A glutamine in a loop between two strands sits at the centre of this site on a bacterial anti-sigma factor antagonist. The binder is an antibody Fv.

Target: MATVNVEQTQQGVVLKIDGRFDFNLHGEFRDAYEGALRENEPAKFIIDMAGTEYMDSSALGMLLILRDRLGCNSNRQVIVNCNKDILEILQVSNFDKLFTIQ

Starting design: VH: QVQLQESGPGLVKPSQTLSLTCTVSGYSSARYYANNWIRQHPGKGLEWIGYILNSGITNYNPSLKSRVTISRDTSKNQFSLKLSSVTAADTAVYYCARKEKDFWYWGQGTLVTVSS VL: DVVMTQSPLSLPVTLGQPASISCRSSQSPGGRRLPVEYEWFQQRPGQSPRLLIYGVSNRASGVPDRFSGSGSGTDFTLKISRVEAEDVGVYYCYQDDIYLPTFGQGTKLEIK

Here is the predicted structure of the unmutated complex.
């Protein structure tokens, strides 16, 4: 079962994505970042994919929507801990030009 | 501009609880921030004690965690430090400091001496 | 715990000359990695610290352009291109690995 878990830190909000990052996670992912933005304005979002097994084109779309919501500032979104397959998807899609990927 | 001011007793006896309050004043539109306590032993460097976020979530230095409580009173724009069971080793200048995004605001610091 | 090690601990500098302070972080434990924020603070004699550099290389508001930061991996440097009398004080590197923010030991800059 795929989940989005939210952690508040001094750096900002961590979104931990476990399992499959696909369209089925759409509502949960949006609720997580919109909830954080509604109540606070964190300096950045850290998208932690250490538990992410799979990602598809709908997940790419969800990341772009978050980026637009944050004003398209690459310093406000950091993607971390991608596995090899996910990192390749992000690089082929030129997401390394839109997000900070570590 | 945000201003921070520490207040509390400057002298505390061993085994008692050190209690400090930081009053936050001035203008800020920031809704996401961390209110920190940081101390500096005489002639030494800075040591992070802990913070409390705008949400009330706390994070403490593991070496002090068993003795530290950081709390807030949002109606008074204050946050507080309690450090229990103090010894002479807790003698230091105590700073409150607030981080908002890429900005830091520091109080002037207050010396707390632990002595019988 | 991430230990921040500064070098030198004492830095006498001739007025108008450059100064350089190094900071090295120890490796974080574990396999899951989160971003680490690196900063430099200045503490003038009798004053509270103030932020000089955030995010490795960005000058904080009101910091003169003679201050610059650089680094990658575990090695970070604060440089002052031309030291002025007002630069006397102690300089601290700082890291926040999300779990335990830590400071370096401090580098005391003096005019000789």
């Amino acid at each position: 079962m795929a989940t989005v878990n939210v952690e508040q830190t001094q750096q900002g909000v961590v979104l931990k994505i476990d399992g499959r990052f696909d369209f089925n996670l759409h509502g949960e992912f949006r609720d997580a970042y919109e909830g954080a933005l509604r109540e606070n304005e964190p300096a950045k979002f850290i998208i932690d994919m250490a538990g992410t097994e799979y990602m598809d084109s709908s997940a790419l779309g969800m990341l772009l929507i978050l980026r637009d919501r944050l004003g398209c500032n690459s310093n406000r979104q950091v993607i971390v801990n991608c596995n090899k397959d996910i990192l390749e998807i992000l690089q082929v899609s030129n997401f390394d030009k839109l997000f900070t990927i570590q | 501009q945000v201003q921070l001011q520490e207040s509390g007793p400057g002298l505390v006896k061993p085994s008692q609880t050190l209690s400090l309050t930081c009053t936050v004043s001035g203008y800020s539109s920031a809704r996401y921030y961390a209110n920190n306590w940081i101390r500096q032993h005489p002639g030494k460097g800075l040591e992070w004690i802990g913070y409390i976020l705008n949400s009330g979530i706390t994070n403490y230095n593991p070496s002090l965690k068993s003795r530290v409580t950081i709390s807030r009173d949002t109606s008074k724009n204050q946050f507080s430090l309690k450090l229990s069971s103090v010894t002479a080793a807790d003698t230091a200048v105590y700073y409150c400091a607030r981080k908002e995004k890429d900005f830091w605001y520091w109080g002037q610091g207050t010396l707390v001496t632990v002595s019988s | 715990d991430v230990v921040m090690t500064q070098s030198p601990l004492s830095l006498p500098v001739t007025l108008g000359q450059p100064a350089s302070i190094s900071c090295r972080s120890s490796q974080s434990p574990g396999g899951r990695r989160l971003p680490v924020e690196y900063e430099w603070f200045q503490q003038r004699p009798g004053q509270s610290p103030r932020l000089l550099i955030y995010g490795v290389s960005n000058r904080a508001s009101g910091v003169p352009d003679r201050f610059s930061g650089s680094g990658s991996g575990t090695d970070f440097t604060l440089k002052i291109s031309r030291v002025e009398a007002e630069d006397v004080g102690v300089y601290y590197c700082y890291q926040d690995d999300i779990y335990l923010p830590t400071f370096g030991q401090g580098t005391k800059l003096e005019i000789k």

Every structure and binding effect here is computed, and however plausible, none has been measured. Numbering is sequential along each chain. Antibody residues are marked heavy or light, and unmarked residues belong to the target.

That glutamine is Q10, surrounded at the start by residues from both chains. Heavy CDR-H1 reaches the loop around N40, while light CDR-L1 lies over the strands carrying I46 and V80. Each mutant is made from the working design, the best so far, and compared with it.

Light P101, in CDR-L3, only grazes Q10. Is light P101I a neutral change as far as binding goes?

Prediction: No, it is beneficial, and it enters the working design. The isoleucine also just grazes Q10, so the contacts do not explain the gain.

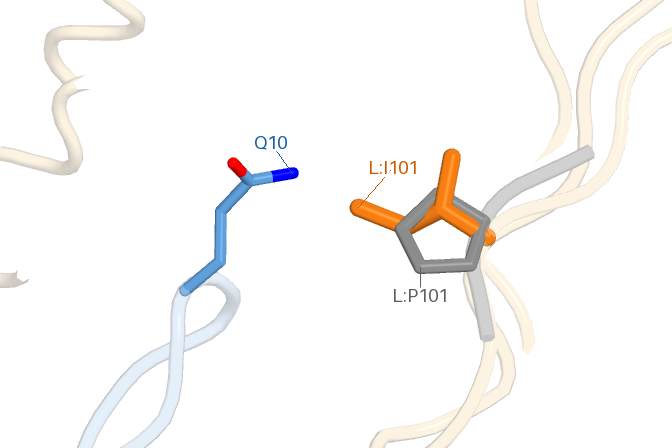
Light P101I beside Q10, with the old side chain gray, the new one orange and target residues blue. Dashes in these pictures mark polar contacts in a single prediction; the text counts only contacts that most of the models share.

Heavy L53, in CDR-H2, rests on Q8 and T9, and light Y99, in CDR-L3, hydrogen-bonds to E7 and K16. True or false: heavy L53D with light Y99D would outperform the working design.

Prediction: False, it would fall far behind. No reliable pose emerges. Short, charged aspartates probably replace these larger side chains poorly, and one may be repelled by E7.

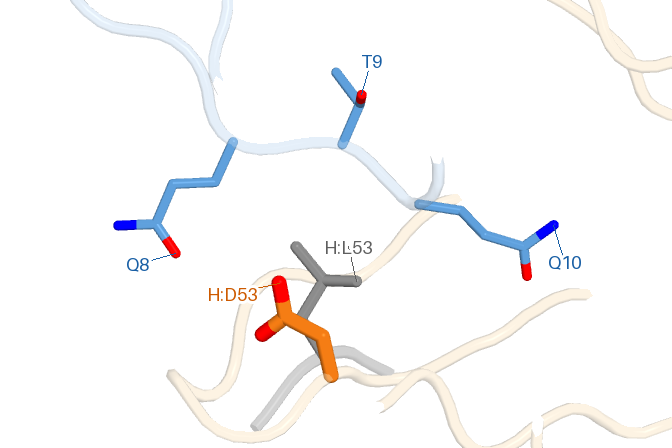
Heavy L53D overlaid on the earlier pose, with Q8, T9 and Q10.

In CDR-L1, light R33 touches Q102 and bonds through its backbone to N81, while light L34 skims D48, N81 and Q102. Light I98, in CDR-L3, lies against T9 and Q11. Is binding impaired by light R33N, L34Y and I98V together?

Prediction: Not at all; it is enhanced, and all three are kept. Light Y34 covers I46, D48 and V80 and hydrogen-bonds to D48 and, through its backbone, Q102. Light N33 bonds to the Q102 backbone, and light V98 retains T9. A ring tipped with a hydroxyl plausibly suits this mixed hydrophobic and acidic patch, though the credit cannot be divided.

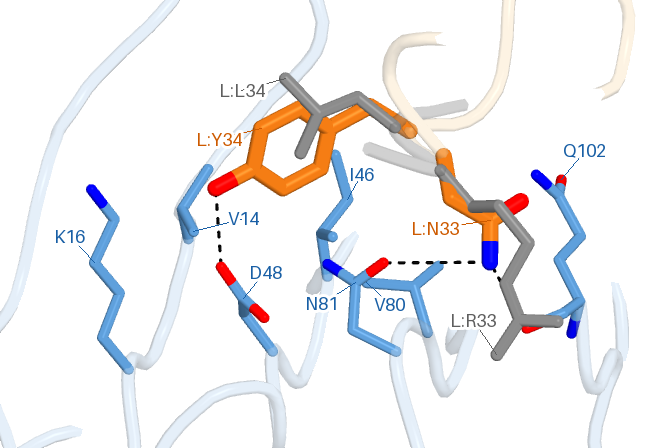
Light L34Y and R33N with I46, D48, V80, N81 and Q102.

In CDR-H2, heavy Y51 leans on Q10 and hydrogen-bonds to its backbone, and heavy I57 touches Q8. Does heavy Y51V with I57Y leave binding unchanged?

Prediction: No, the pair is very detrimental. Heavy Y57 reaches Q8 and T9, but heavy V51 hardly meets Q10, and heavy N36 loses its hydrogen bond there. The pocket around Q10 appears to loosen.

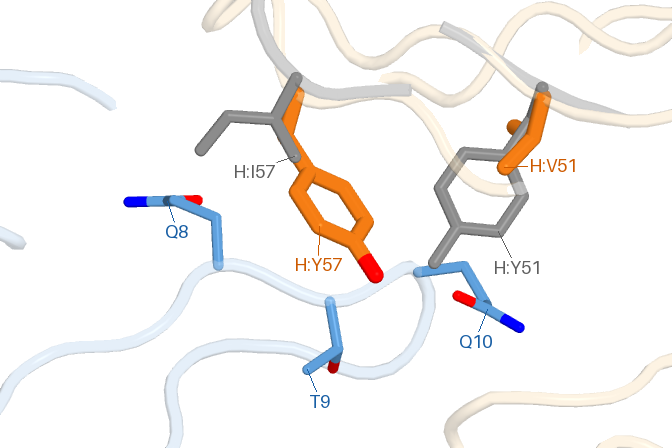
Heavy I57Y and Y51V with Q8, T9 and Q10.

Heavy Y32, in CDR-H1, sits against G12, N40 and P42 and hydrogen-bonds to the backbone of T9 and G12. Light D97, in CDR-L3, brushes Q11. True or false: heavy Y32W with light D97N would bind better.

Prediction: True, and both changes are carried forward. Heavy W32 keeps the T9 bond and extends to Q8, V13 and E41, while heavy R31 gains a backbone-to-backbone bond with E41. Light N97 still only brushes Q11. The broader ring may fill the space between the two target loops better, although it is not tested alone.

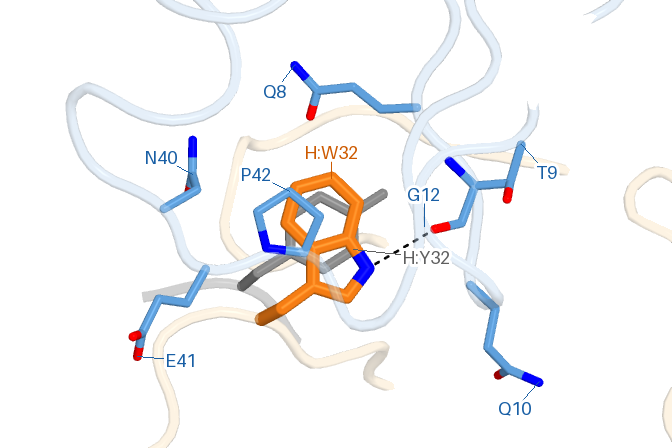
Heavy Y32W among Q8, T9, G12, N40, E41 and P42.

Heavy W32 now spans those loops, and heavy I57 touches Q8. Light P35, in CDR-L1, rests on I46, V78 and V80, its backbone bonded to Q11. Do heavy W32F and I57L with light P35Y impair binding?

Prediction: Yes, severely. Heavy F32, which has no side-chain hydrogen-bond donor, loses T9, Q8 and V13. Heavy L57 scarcely reaches Q8, and light Y35 trades V80 for Q102. Any of these losses could contribute.

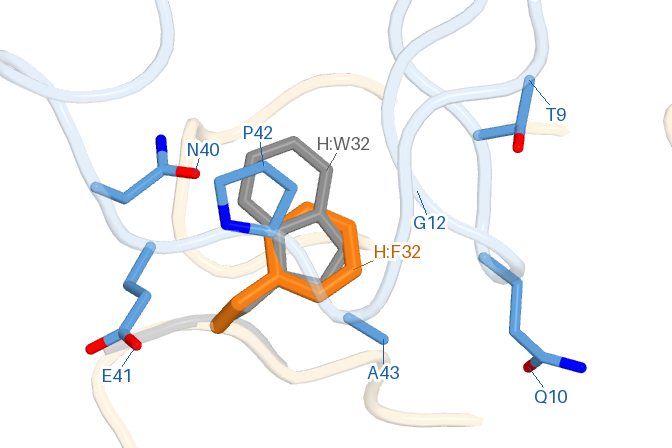
Heavy W32F with T9, Q10, G12, N40 and P42.

Light G31, in CDR-L1, has only a glancing contact with N81. Is light G31A neutral for binding?

Prediction: Yes, about neutral, so the working design stands. The alanine makes no lasting contact, suggesting that this position lies at the margin of the interface.

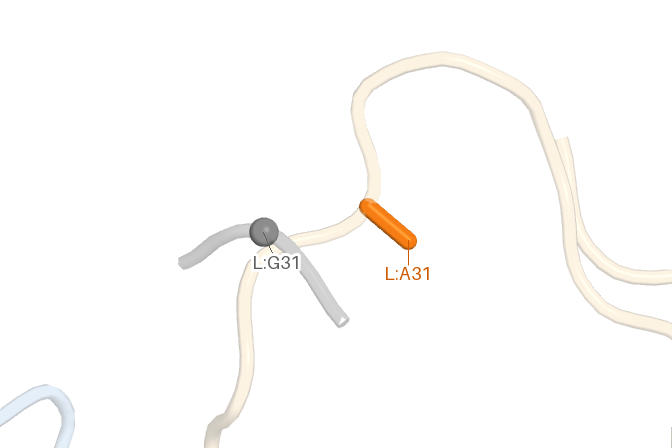
Light G31A, with the old binder overlaid on the new pose and no target residue near enough to draw.

Light P35 sits on the hydrophobic patch of I46, V78 and V80. True or false: light P35Y alone would outperform the working design.

Prediction: False, it would underperform. The tyrosine keeps V78 and the backbone bond to Q11 but swaps I46 and V80 for K44 and Q102. Light Y34 also loses V80. Compact proline probably fits where the larger ring cannot.

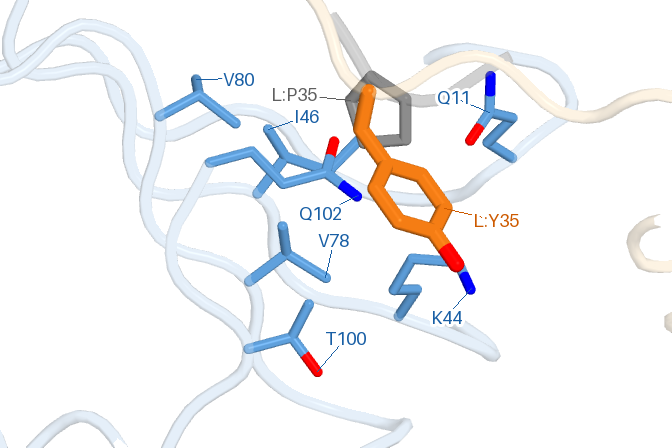
Light P35Y with Q11, K44, I46, V78, V80 and Q102.

Heavy W32 lies between G12 and P42, and light Y34 covers I46, D48 and V80. Is binding impaired by reverting both, with heavy W32Y and light Y34L?

Prediction: Yes, it is impaired. Heavy Y32 still packs broadly and bonds to the backbone of T9 and G12, but light L34 has no stable contact. That points toward light Y34 mattering, without separating the two changes.

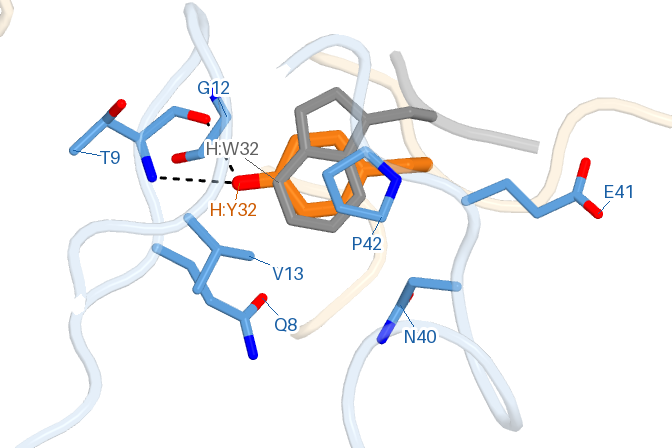
Heavy W32Y with T9, G12, V13, N40, E41 and P42.

Heavy Y51 contacts T9 and Q10, heavy I57 meets Q8, and heavy K99, in CDR-H3, lies against Q10. Are heavy Y51R, I57L and K99Q neutral as a set?

Prediction: No, they are highly detrimental. The complex cannot be modelled with confidence. Altering two walls of the Q10 pocket at once is a possible cause.

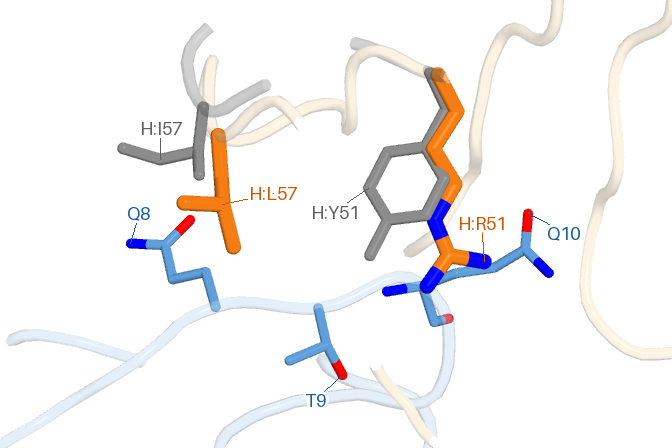
Heavy Y51R and I57L overlaid on the earlier pose, with Q8, T9 and Q10.

Heavy R31, in CDR-H1, touches N40 and E41 and bonds to the backbone of E39 and E41. Heavy W32 and Y51 both contact T9. True or false: heavy R31N, W32S and Y51Q would improve binding.

Prediction: False, binding would be much weaker. Heavy N31 and S32 touch only N40, and heavy Q51 hydrogen-bonds to Q10 without packing there. Smaller polar side chains seem unable to replace the surface of the rings.

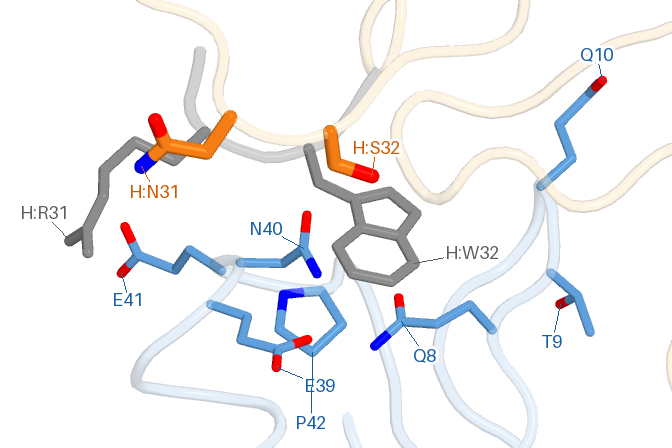
Heavy W32S and R31N with T9, E39, N40, E41 and P42.

Heavy R31 lies along E39, N40 and E41. Does heavy R31K alone impair binding?

Prediction: No, binding is roughly preserved, and the arginine stays. Lysine gives up E39 and N40 but keeps the packing and backbone bond at E41. Either long, positive side chain appears to suit this acidic loop.

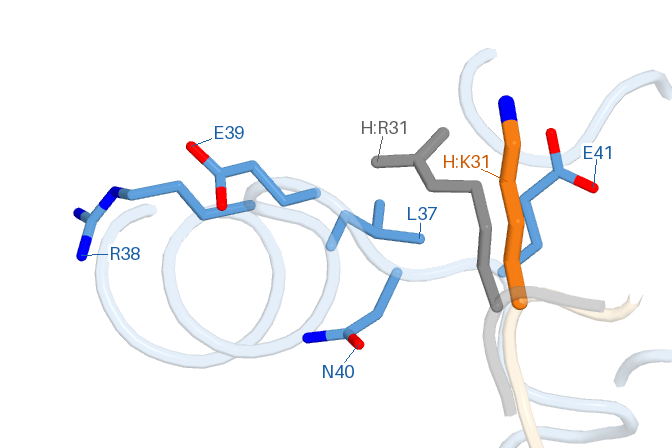
Heavy R31K beside R38, E39, N40 and E41.

Heavy W32 bonds to the T9 backbone, and light Y94, in CDR-L3, hydrogen-bonds to Q10. Is heavy W32F with light Y94S a neutral combination?

Prediction: No, it does great harm. Heavy F32 touches only Q10 and N40, and light S94 has no persistent contact. Serine has a hydroxyl too, but is presumably too short to bring it to Q10.

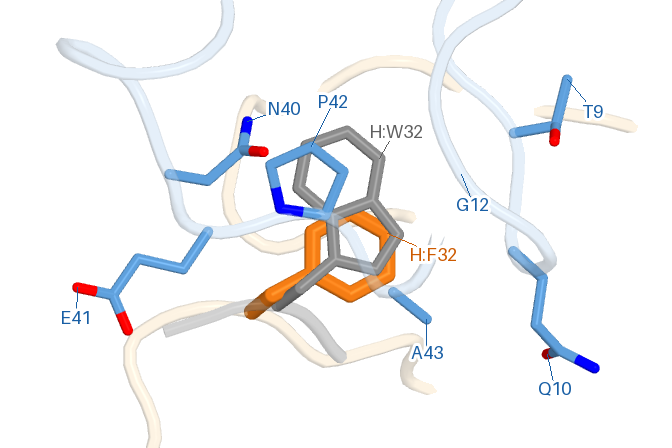
Heavy W32F with Q10, G12, N40, E41 and P42.

Heavy L53 lies over Q8 and T9. True or false: heavy L53G would beat the working design.

Prediction: False, it would bind less well. Glycine barely reaches Q8. Heavy N54 and S55 form new hydrogen bonds to Q8, but these apparently cannot make up for the leucine's packing.

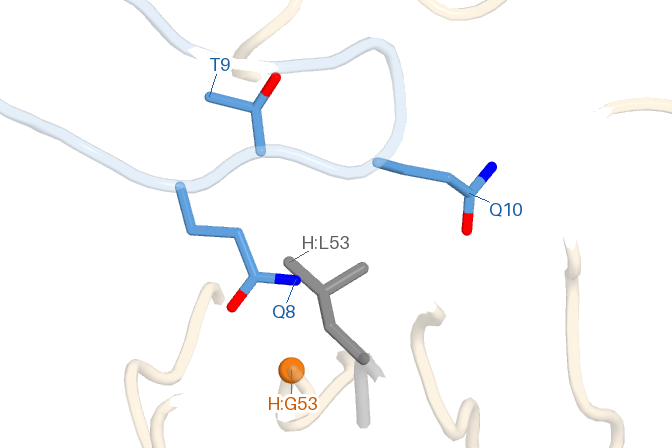
Heavy L53G with Q8, T9 and Q10.

Light R32, in CDR-L1, touches A50 and forms a salt bridge with D48, close to the like charge of K16. Light N33 bonds through its backbone to N81. Is binding impaired by light R32K with N33G?

Prediction: No, it is about the same, and neither change is adopted. Light K32 merely skims N81 and C82, while the light G33 backbone bonds to N81 and Q102. Relief from K16 may offset the lost salt bridge.

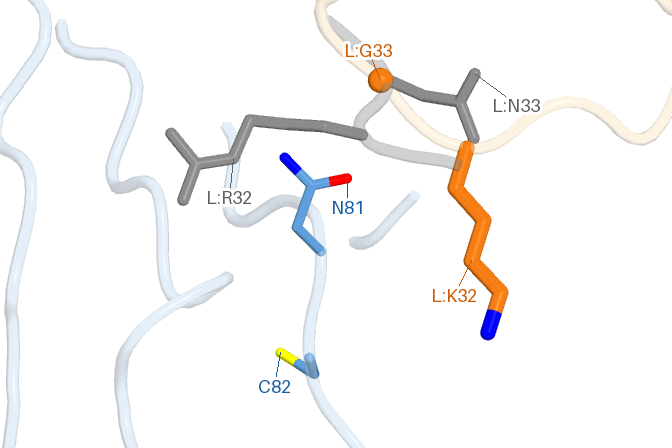
Light R32K and N33G near N81 and C82, with the old binder overlaid on the new pose.

Light E37 touches Q11 and forms a salt bridge with K44. Light D96, in CDR-L3, hydrogen-bonds to Q10 and, through its backbone, Q11. Is light E37G with D96Y neutral for binding?

Prediction: No, it is strongly detrimental, leaving no trustworthy pose. Glycine removes the charge partner of K44, and tyrosine may crowd Q10.

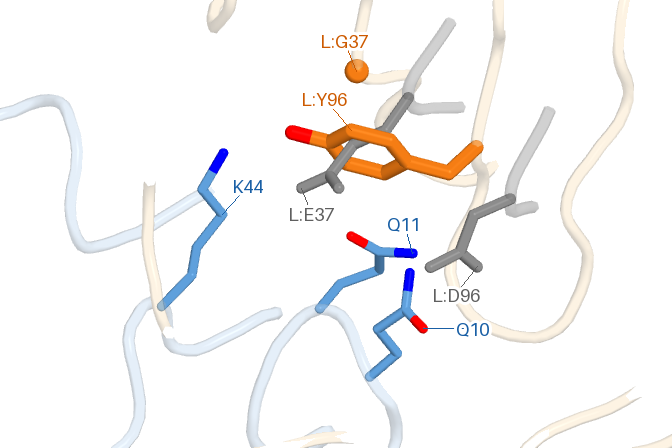
Light D96Y and E37G with Q10, Q11 and K44.

Heavy Y51 contacts T9 and Q10, and light V98 also touches T9. True or false: heavy Y51T with light V98Y would come out ahead.

Prediction: False, it would trail badly. Light Y98 adds Q11, V14 and I46, but heavy T51 only grazes Q10 and heavy W32 loses its T9 bond. Added contact seems not to repay disruption at the centre.

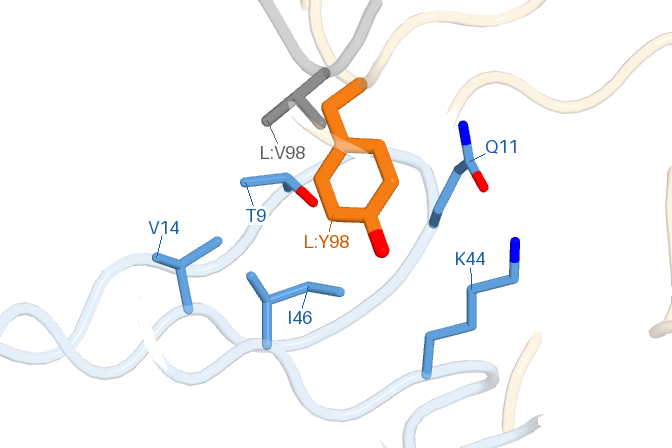
Light V98Y with T9, Q11, V14, K44 and I46.

Heavy R31 holds the E39 to E41 stretch, heavy S55 in CDR-H2 hydrogen-bonds to Q8, and light D96 engages Q10 and Q11. Do heavy R31H and S55R with light D96T impair binding?

Prediction: Yes, greatly. Heavy H31 loses steady contact, and heavy R55 meets E39 instead of Q8. Light T96 keeps its hydrogen bonds, but heavy W32 loses V13 and E41 and heavy N36 releases Q10. The heavy chain's hold may be what suffers most.

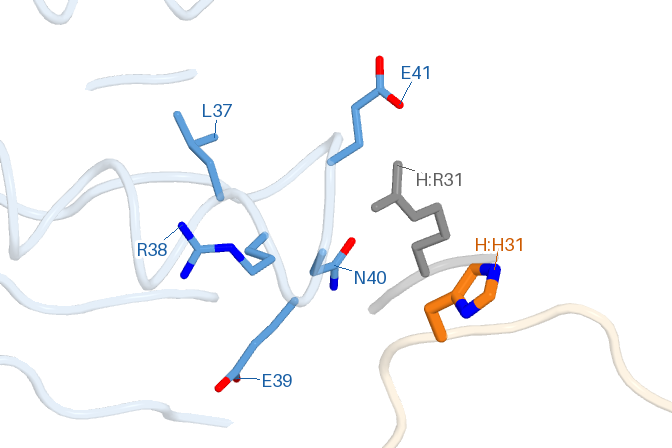
Heavy R31H beside R38, E39, N40 and E41.

The best design overall carries heavy Y32W and light R33N, L34Y, D97N, I98V and P101I. It is predicted to bind far better than the start, with a confidently modelled interface.

Final design: VH: QVQLQESGPGLVKPSQTLSLTCTVSGYSSARWYANNWIRQHPGKGLEWIGYILNSGITNYNPSLKSRVTISRDTSKNQFSLKLSSVTAADTAVYYCARKEKDFWYWGQGTLVTVSS VL: DVVMTQSPLSLPVTLGQPASISCRSSQSPGGRNYPVEYEWFQQRPGQSPRLLIYGVSNRASGVPDRFSGSGSGTDFTLKISRVEAEDVGVYYCYQDNVYLITFGQGTKLEIK

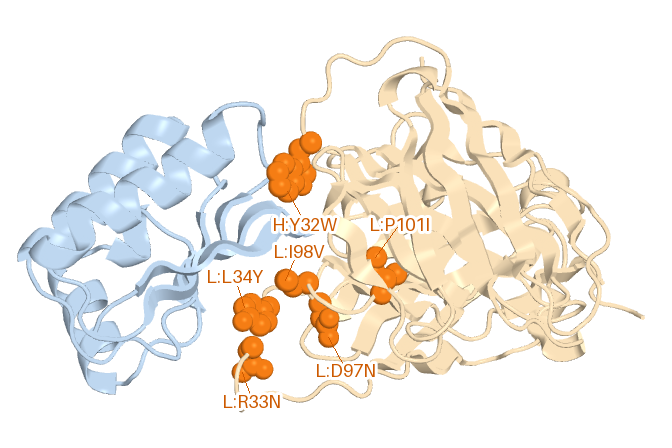
The final complex, with the target pale blue, the binder pale orange and side chains that differ from the start as orange spheres.

The predictions favor enclosing Q10 and Q11 with tyrosines and hydrogen-bond partners: heavy N36 and Y51, and light Y94, D96 and E37, the last also pairing with K44. Every mutant replacing heavy Y51 fares far worse, though always alongside other changes.

On one flank, they favor a large ring able to donate a hydrogen bond at heavy 32, arginine or lysine at heavy 31, and leucine at heavy 53 over Q8 and T9. On the other, the I46 and V80 patch suits tyrosine at light 34 and compact proline at light 35. Light 31 to 33 appear tolerant.

The predictions argue against shrinking the central aromatics, stripping the side chain from heavy 53, putting a bulky ring at light 35, or giving up the hold on Q10 for contacts elsewhere.